Engineer: The target is the DUF7793 domain-containing protein from Thalassotalea.

Target sequence: MIQNQHGCVHIECQGNIIIATLTGAFNDLGANTYAQGVEKVVESFHENKYAILVDNTKLEGGTPEAYQIVEQHNQWLNSTSLVAKAFVVRSEVTTNLIKSLSPSVNQQTTKSFNEKSEAMKWLQTLLK

Starting minibinder: HEDYREAFIELMERFFKRDLTDNRREELRIIERQFQNVMSSPDADSPATRKMYLALLETLEKFLDQ

Analyst: The structures and binding changes all come from a computational model's assessment of predicted interfaces, with nothing measured.

Engineer: What does Glu26Ile do in the binder's second helix?

Analyst: It is predicted to be tolerated, with no real gain or loss. Glu26 forms a salt bridge with the target's Arg90, whereas isoleucine simply rests against that arginine. Arginine has a hydrocarbon stem as well as a charged tip, so packing may stand in for the charge pair. The starting design stays in place.

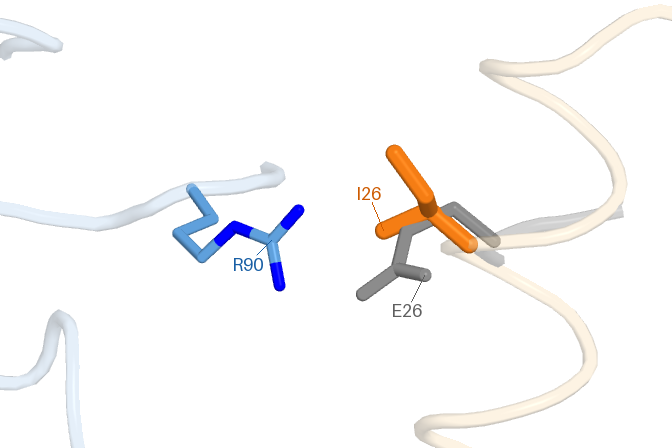
Glu26Ile beside the target's Arg90, with the old side chain in gray, the new one in orange and target residues in blue. In every panel, a dashed line is a polar contact in that particular model; the text goes by what most predictions agree on, which may be fewer bonds.

Engineer: And Leu56Asp, in the third helix?

Analyst: That is predicted to be severely damaging. Leu56 lies against the target's Leu97, and with aspartate there the complex has no reliable predicted arrangement. The likely cause is a charge pushed into a hydrophobic contact, where it would give up water without finding a partner. Leucine stays.

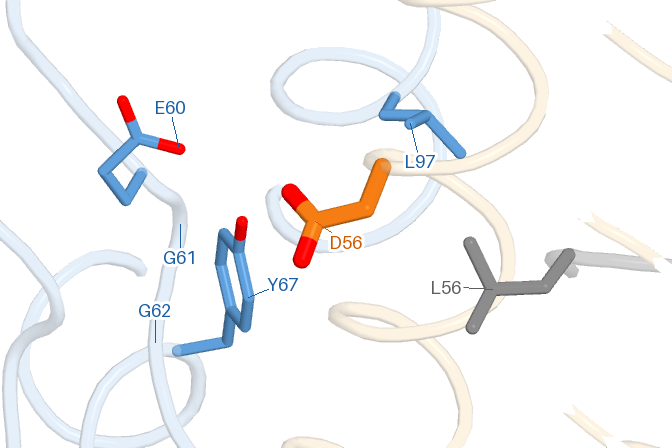
Leu56Asp, overlaid on the earlier design's pose, with the target's Glu60, Gly61, Gly62, Tyr67 and Leu97.

Engineer: How does aspartate fare one position earlier, as Ala55Asp?

Analyst: Here it is predicted to be tolerated, though it brings no improvement and isn't kept. Like the alanine, it touches the target's Leu101. The binder's Gln34 also shifts, leaving the target's Tyr67 and Leu97 for Leu101 and a hydrogen bond to the Gly62 backbone. Position 55 may be open enough for a carboxylate to stay in water.

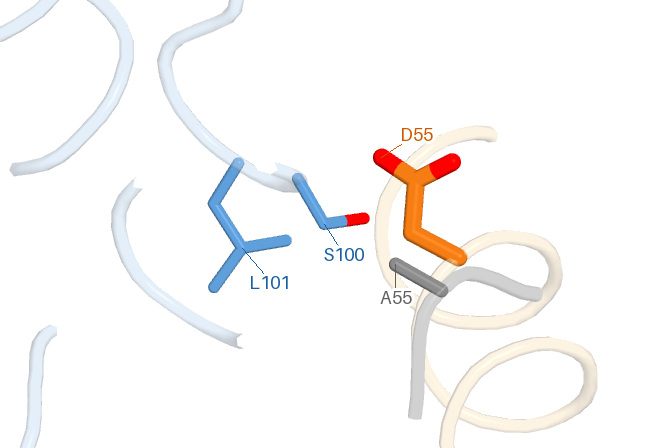
Ala55Asp near the target's Ser100 and Leu101.

Engineer: What about Gln34Glu + Asn37Tyr + Met52His?

Analyst: The combination is predicted to be damaging and is dropped. Glu34 retains the contacts with the target's Tyr67 and Leu97 and adds Gly61 and the Gly62 backbone. Tyr37 spreads over the target's Ala25, Gly62 and Thr63 but gives up asparagine's hydrogen bond to the Glu60 backbone. His52 puts a polar ring where methionine meets the target's Pro64, Tyr67 and Leu101, and the binder's Thr59 loses touch with Leu97. No one change can be singled out.

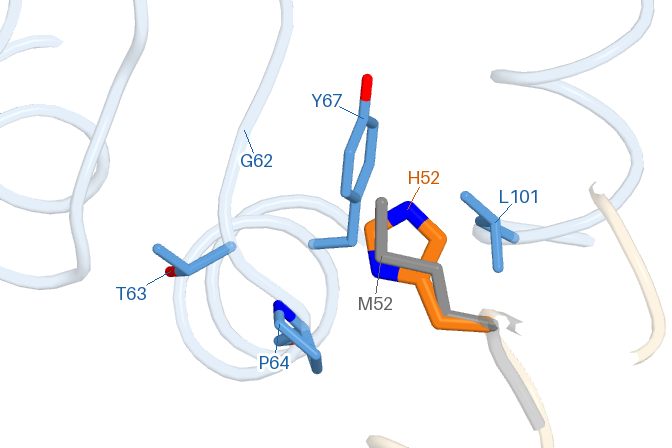
Met52His among the target's Gly62, Thr63, Pro64, Tyr67 and Leu101.

Engineer: What happens with Thr49Leu, in the third helix?

Analyst: It is predicted to be damaging, so threonine remains. Either side chain only grazes the target's Pro64. Elsewhere, the binder's Glu27 and Gln34 actually gain hydrogen bonds, to the target's Ser91 and Gly62 backbone respectively, so the contacts don't explain the loss.

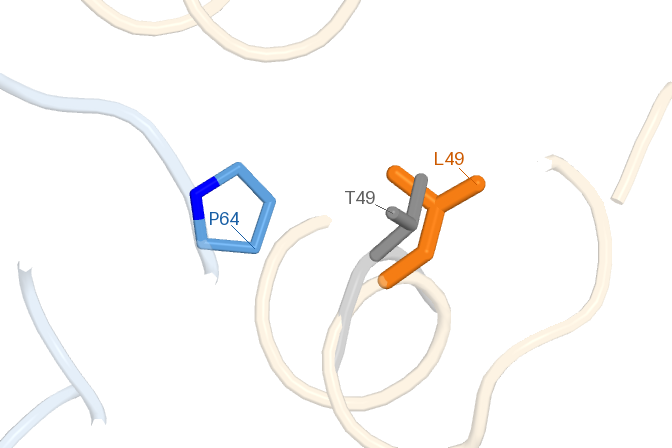
Thr49Leu next to the target's Pro64.

Engineer: And Thr59Gln, further along that helix?

Analyst: This change is predicted to be advantageous, and the variant becomes the best design so far. Both residues sit against the target's Leu97, while the binder's Gln34 now also meets the target's Gly61 and hydrogen bonds to the Gly62 backbone. That bond also appears in variants that don't improve, so it is an incomplete explanation. Glutamine's longer reach may help, and it generally suits a helix better than threonine does.

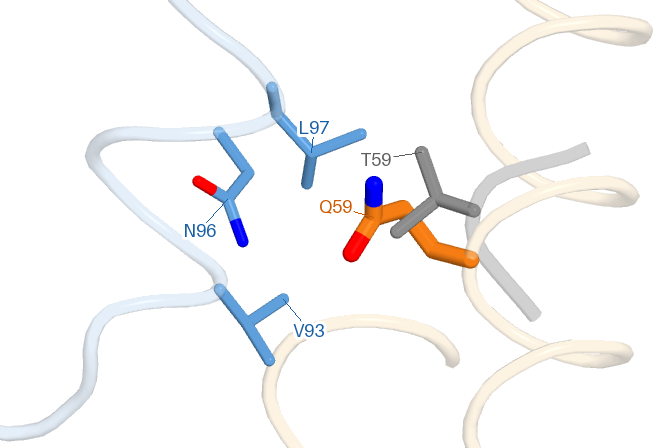
Thr59Gln with the target's Val93, Asn96 and Leu97.

Engineer: With Gln59 in place, what comes of Glu27Lys + Ile30Asn + Ala55Asn?

Analyst: Together they are predicted to be highly damaging, and none is retained. Beforehand, the binder's Glu27 and Ile30 lie against the target's Val93, and Ala55 against Leu101. Afterwards there is no dependable pose to inspect. Losing a hydrophobic partner for Val93 could matter, as could reversing a charge on the helix that faces the target's Arg90, but this variant can't separate the causes.

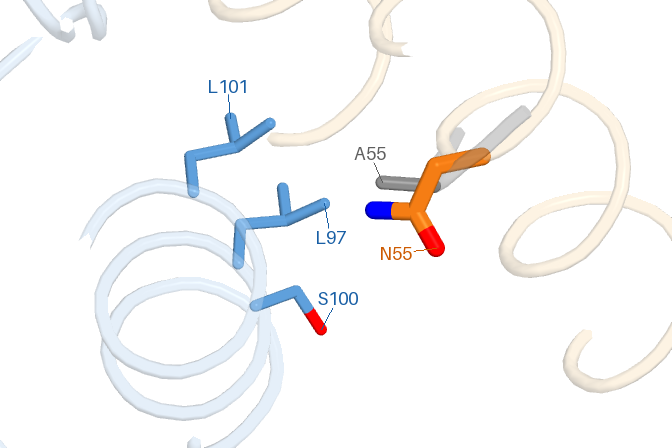
Ala55Asn, superimposed on the earlier design's pose, with the target's Leu97, Ser100 and Leu101.

Engineer: How about Asn37Leu, in the second helix?

Analyst: The prediction is that it is tolerated, with no net change. Asparagine hydrogen bonds to the target's Glu60 backbone and touches Gly62. Leucine gives up the bond but contacts the target's Ile2, Ala25, Gly61 and Gly62. The binder's Gln34 loses its bond to Tyr67, and Ser41 slips off Pro64. The new packing seems to offset those losses and no more, so Asn37 stays.

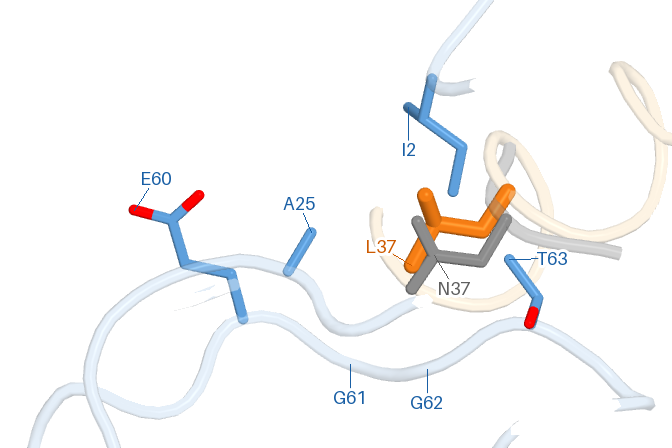
Asn37Leu with the target's Ile2, Ala25, Glu60, Gly61, Gly62 and Thr63.

Engineer: What does Leu56Ile do?

Analyst: It is predicted to be tolerated, level with the best design so far, which keeps its leucine. Isoleucine branches closer to the backbone and only brushes the target's Leu97. Set beside the aspartate result, this suggests that being hydrophobic matters more at position 56 than the exact shape.

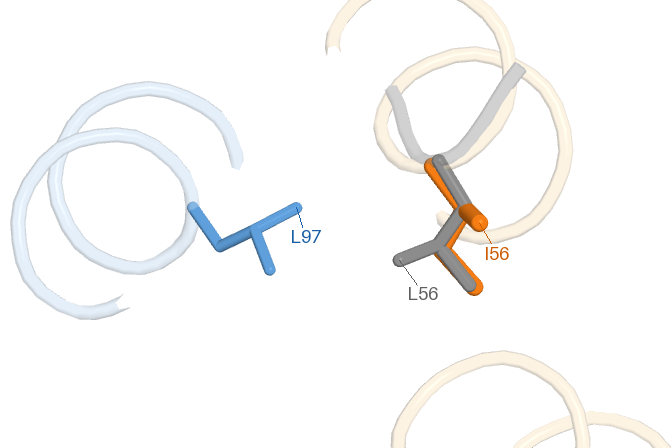
Leu56Ile beside the target's Leu97.

Engineer: And Met52Tyr, a turn earlier in the third helix?

Analyst: Tyrosine is predicted to be very damaging and is discarded. It retains methionine's contacts with the target's Pro64, Tyr67 and Leu101, and adds Thr63 and a hydrogen bond to the Gly62 backbone. However, the binder's Gln34 loses its bond to Tyr67. That loss also occurs in tolerated variants, so it hardly accounts for so large a drop. Perhaps a rigid ring fits this site less well than a flexible chain, which would agree with the variant containing His52.

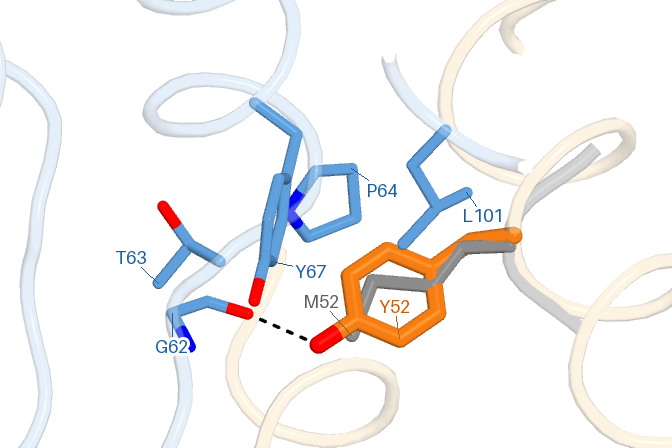
Met52Tyr among the target's Gly62, Thr63, Pro64, Tyr67 and Leu101.

Engineer: What is the effect of Lys51Arg, next door?

Analyst: Essentially none: it is predicted to be tolerated, and lysine is retained. Lys51 leans on the target's Leu101, while arginine makes only glancing contact. Both are long, flexible and positively charged, and close packing here appears to be optional.

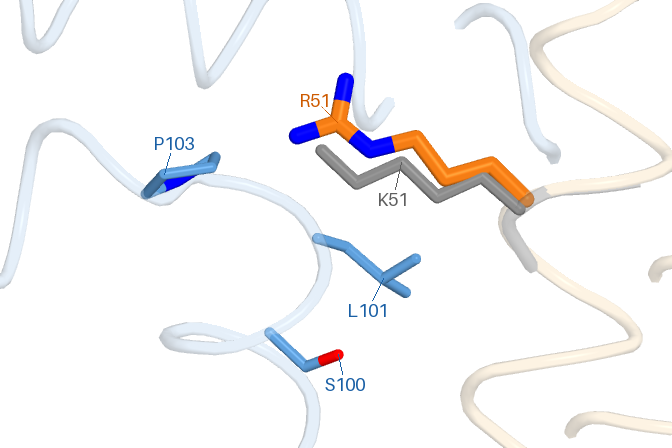
Lys51Arg near the target's Ser100, Leu101 and Pro103.

Engineer: And Lys51Trp at the same position?

Analyst: That one is predicted to be damaging, so it isn't adopted. The side chain moves from the target's Leu101 to Pro103. Since arginine does well enough with little Leu101 contact, the trouble may lie in accommodating a bulky aromatic ring, or in losing a charged, water-friendly tip.

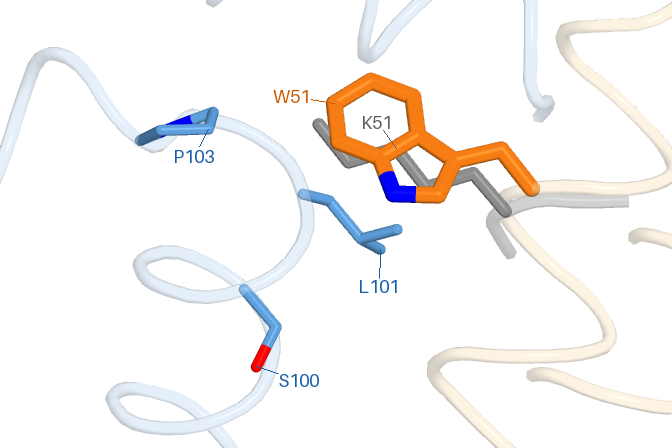
Lys51Trp near the target's Ser100, Leu101 and Pro103.

Engineer: How does Ile30Val + Gln34Glu + Ala48Glu compare?

Analyst: The set is predicted to be advantageous and gives the new best design so far. Val30 still covers the target's Val93. Glu34 keeps glutamine's hydrogen bonds to the target's Tyr67 and Gly62 backbone, and now also nestles against Tyr67. Glu48 reaches both Pro64 and Gln68 on the target, where alanine in the preceding design meets only Gln68. The binder's Glu26 and Gln59 also gain packing, with Arg90 and Val93 respectively. The fit looks closer in several places, but the credit belongs to the set as a whole.

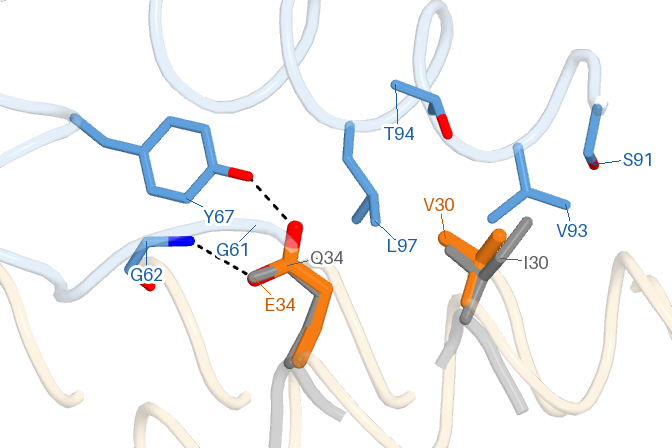
Gln34Glu and Ile30Val with the target's Gly61, Gly62, Tyr67, Ser91, Val93, Thr94 and Leu97.

Engineer: On that new background, what about Ile31Met?

Analyst: It is predicted to be tolerated without being an improvement, so isoleucine stays. In this design, either residue only skims the target's Val93. The binder's Gln59 picks up a contact with the target's Asn96, to no evident benefit. Position 31 seems peripheral enough to accept either hydrophobic chain.

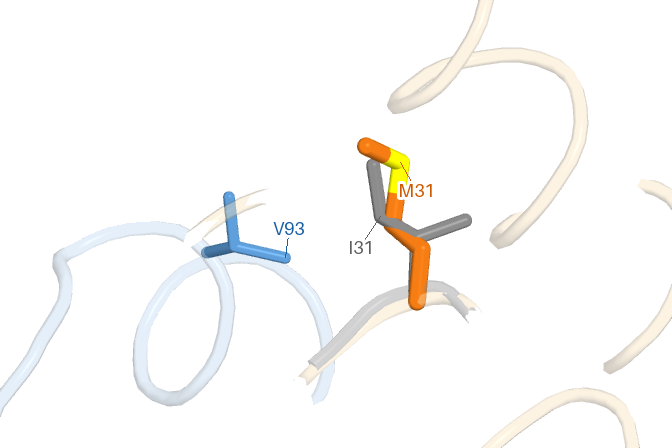
Ile31Met beside the target's Val93.

Engineer: What do Glu27Asp + Glu34Ala + Lys51Ile do together?

Analyst: Overall they are predicted to be tolerated, and the best design so far is unchanged. Asp27 stays against the target's Val93 and adds a hydrogen bond to Ser91. Ala34 gives up the bonds to the target's Tyr67 and Gly62 backbone and scarcely reaches Leu97, while Ile51 has little contact with Leu101. Each change might be harmless, or gains and losses might cancel.

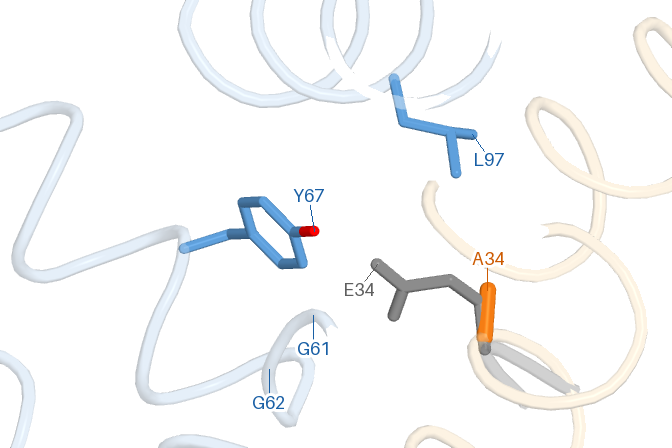
Glu34Ala with the target's Gly61, Gly62, Tyr67 and Leu97.

Engineer: And Ala55Gly?

Analyst: Glycine is predicted to be damaging, and alanine is kept. The contact with the target's Leu101 disappears, leaving only faint ones with Leu97 and Ser100. The binder's Lys51 gains a hydrogen bond to the Leu101 backbone, while Glu26 loses its packing on the target's Arg90. Given that aspartate is tolerated, position 55 probably needs some side chain to meet Leu101. Glycine also tends to destabilize helices.

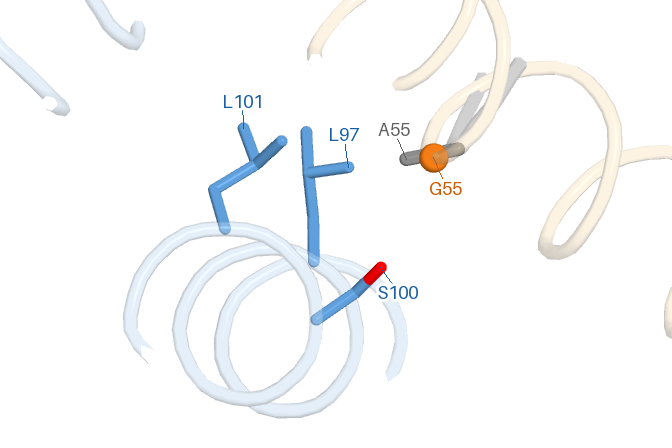
Ala55Gly near the target's Leu97, Ser100 and Leu101.

Engineer: What does Glu27Asp do by itself?

Analyst: Alone, it is predicted to be advantageous, and it joins the best design so far. Aspartate preserves the contact with the target's Val93 and adds the hydrogen bond to Ser91, while the binder's Gln59 comes against the target's Asn96. The shorter chain plausibly holds the carboxylate at a better distance from the serine, with less flexibility to lose on binding.

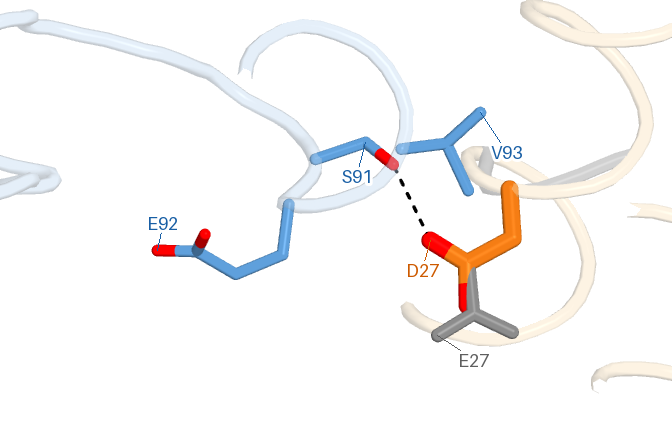
Glu27Asp with the target's Ser91, Glu92 and Val93.

Engineer: With Asp27 present, how does Glu34Ala fare?

Analyst: It is predicted to be damaging, so Glu34 remains. Glutamate lies against the target's Gly61, Tyr67 and Leu97 and hydrogen bonds to Tyr67 and the Gly62 backbone. Alanine is too short for any of this beyond a slight touch on Leu97. That suggests the earlier tolerated combination hides a trade, with Asp27 making up for Ala34, although the part played by Ile51 is unresolved.

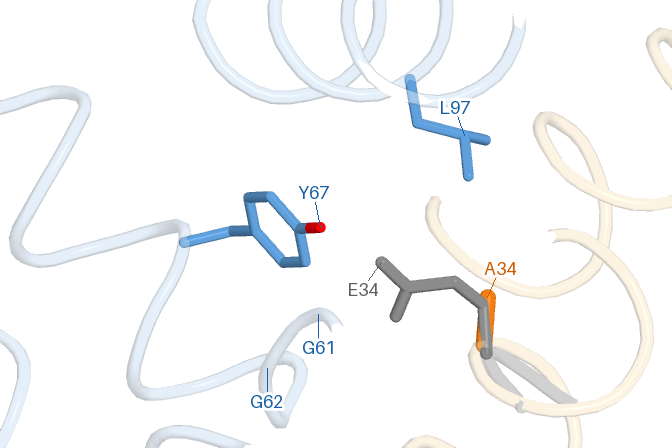
Glu34Ala with the target's Gly61, Gly62, Tyr67 and Leu97.

Engineer: And Asn37Leu on this background?

Analyst: This time it is predicted to be damaging and is left out. Leucine again gives up the hydrogen bond to the target's Glu60 backbone and contacts Ala25, Gly61 and Gly62, but it no longer reaches Ile2. Its packing may now be too little to compensate for the bond. A change tolerated in one design need not be tolerated once other positions differ.

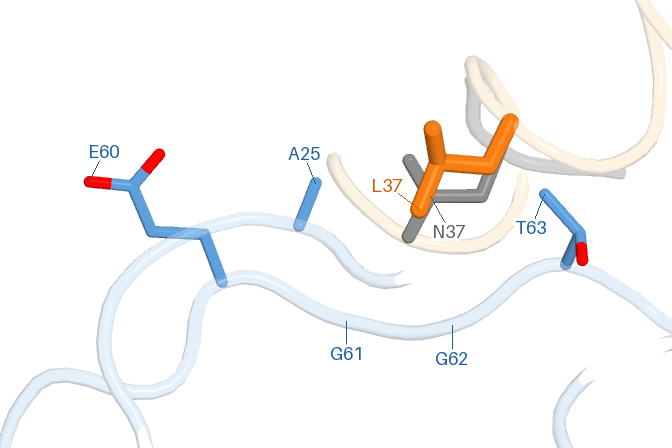
Asn37Leu with the target's Ala25, Glu60, Gly61, Gly62 and Thr63.

Engineer: Which design comes out best overall?

Analyst: The one carrying Glu27Asp + Ile30Val + Gln34Glu + Ala48Glu + Thr59Gln. It is predicted to be far better than the start, and its modelled interface is confident.

Final minibinder: HEDYREAFIELMERFFKRDLTDNRREDLRVIEREFQNVMSSPDADSPETRKMYLALLEQLEKFLDQ

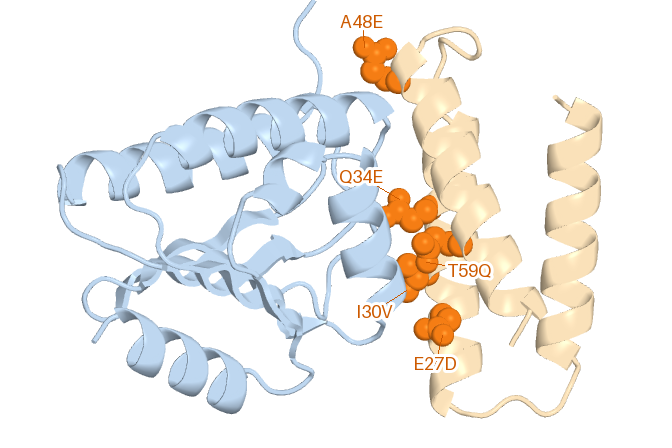
The whole final complex, with the target in pale blue, the binder in pale orange and side chains that differ from the start as orange spheres.

Engineer: So what does this target want from a binder?

Analyst: The predictions favor nonpolar cover for the target's Pro64, Tyr67, Val93, Leu97 and Leu101, supplied by the binder's second and third helices. That means flexible methionine at binder position 52, leucine or isoleucine at 56, a side chain as modest as alanine at 55, and probably a branched hydrophobic residue at 30.

Around that patch, they favor well-placed polar groups. The binder's Asp27 bonds to the target's Ser91, Glu34 to Tyr67 and the Gly62 backbone, and Asn37 to the Glu60 backbone. The binder's Gln59 lies across Val93 and Leu97 and, in the final design, bonds to Asn96. Glu48 reaches the target's Pro64 and Gln68, though its own contribution is not isolated. Binder positions 26 and 31 each accept the alternative tried, and 51 takes lysine or arginine.

The predictions disfavor aspartate at binder position 56, tyrosine at 52, tryptophan at 51, glycine at 55 and leucine at 49, as well as alanine at 34 or leucine at 37 in the final design. Extra contacts alone are a poor guide: what the predictions seem to reward is a side chain whose size and polarity suit its site.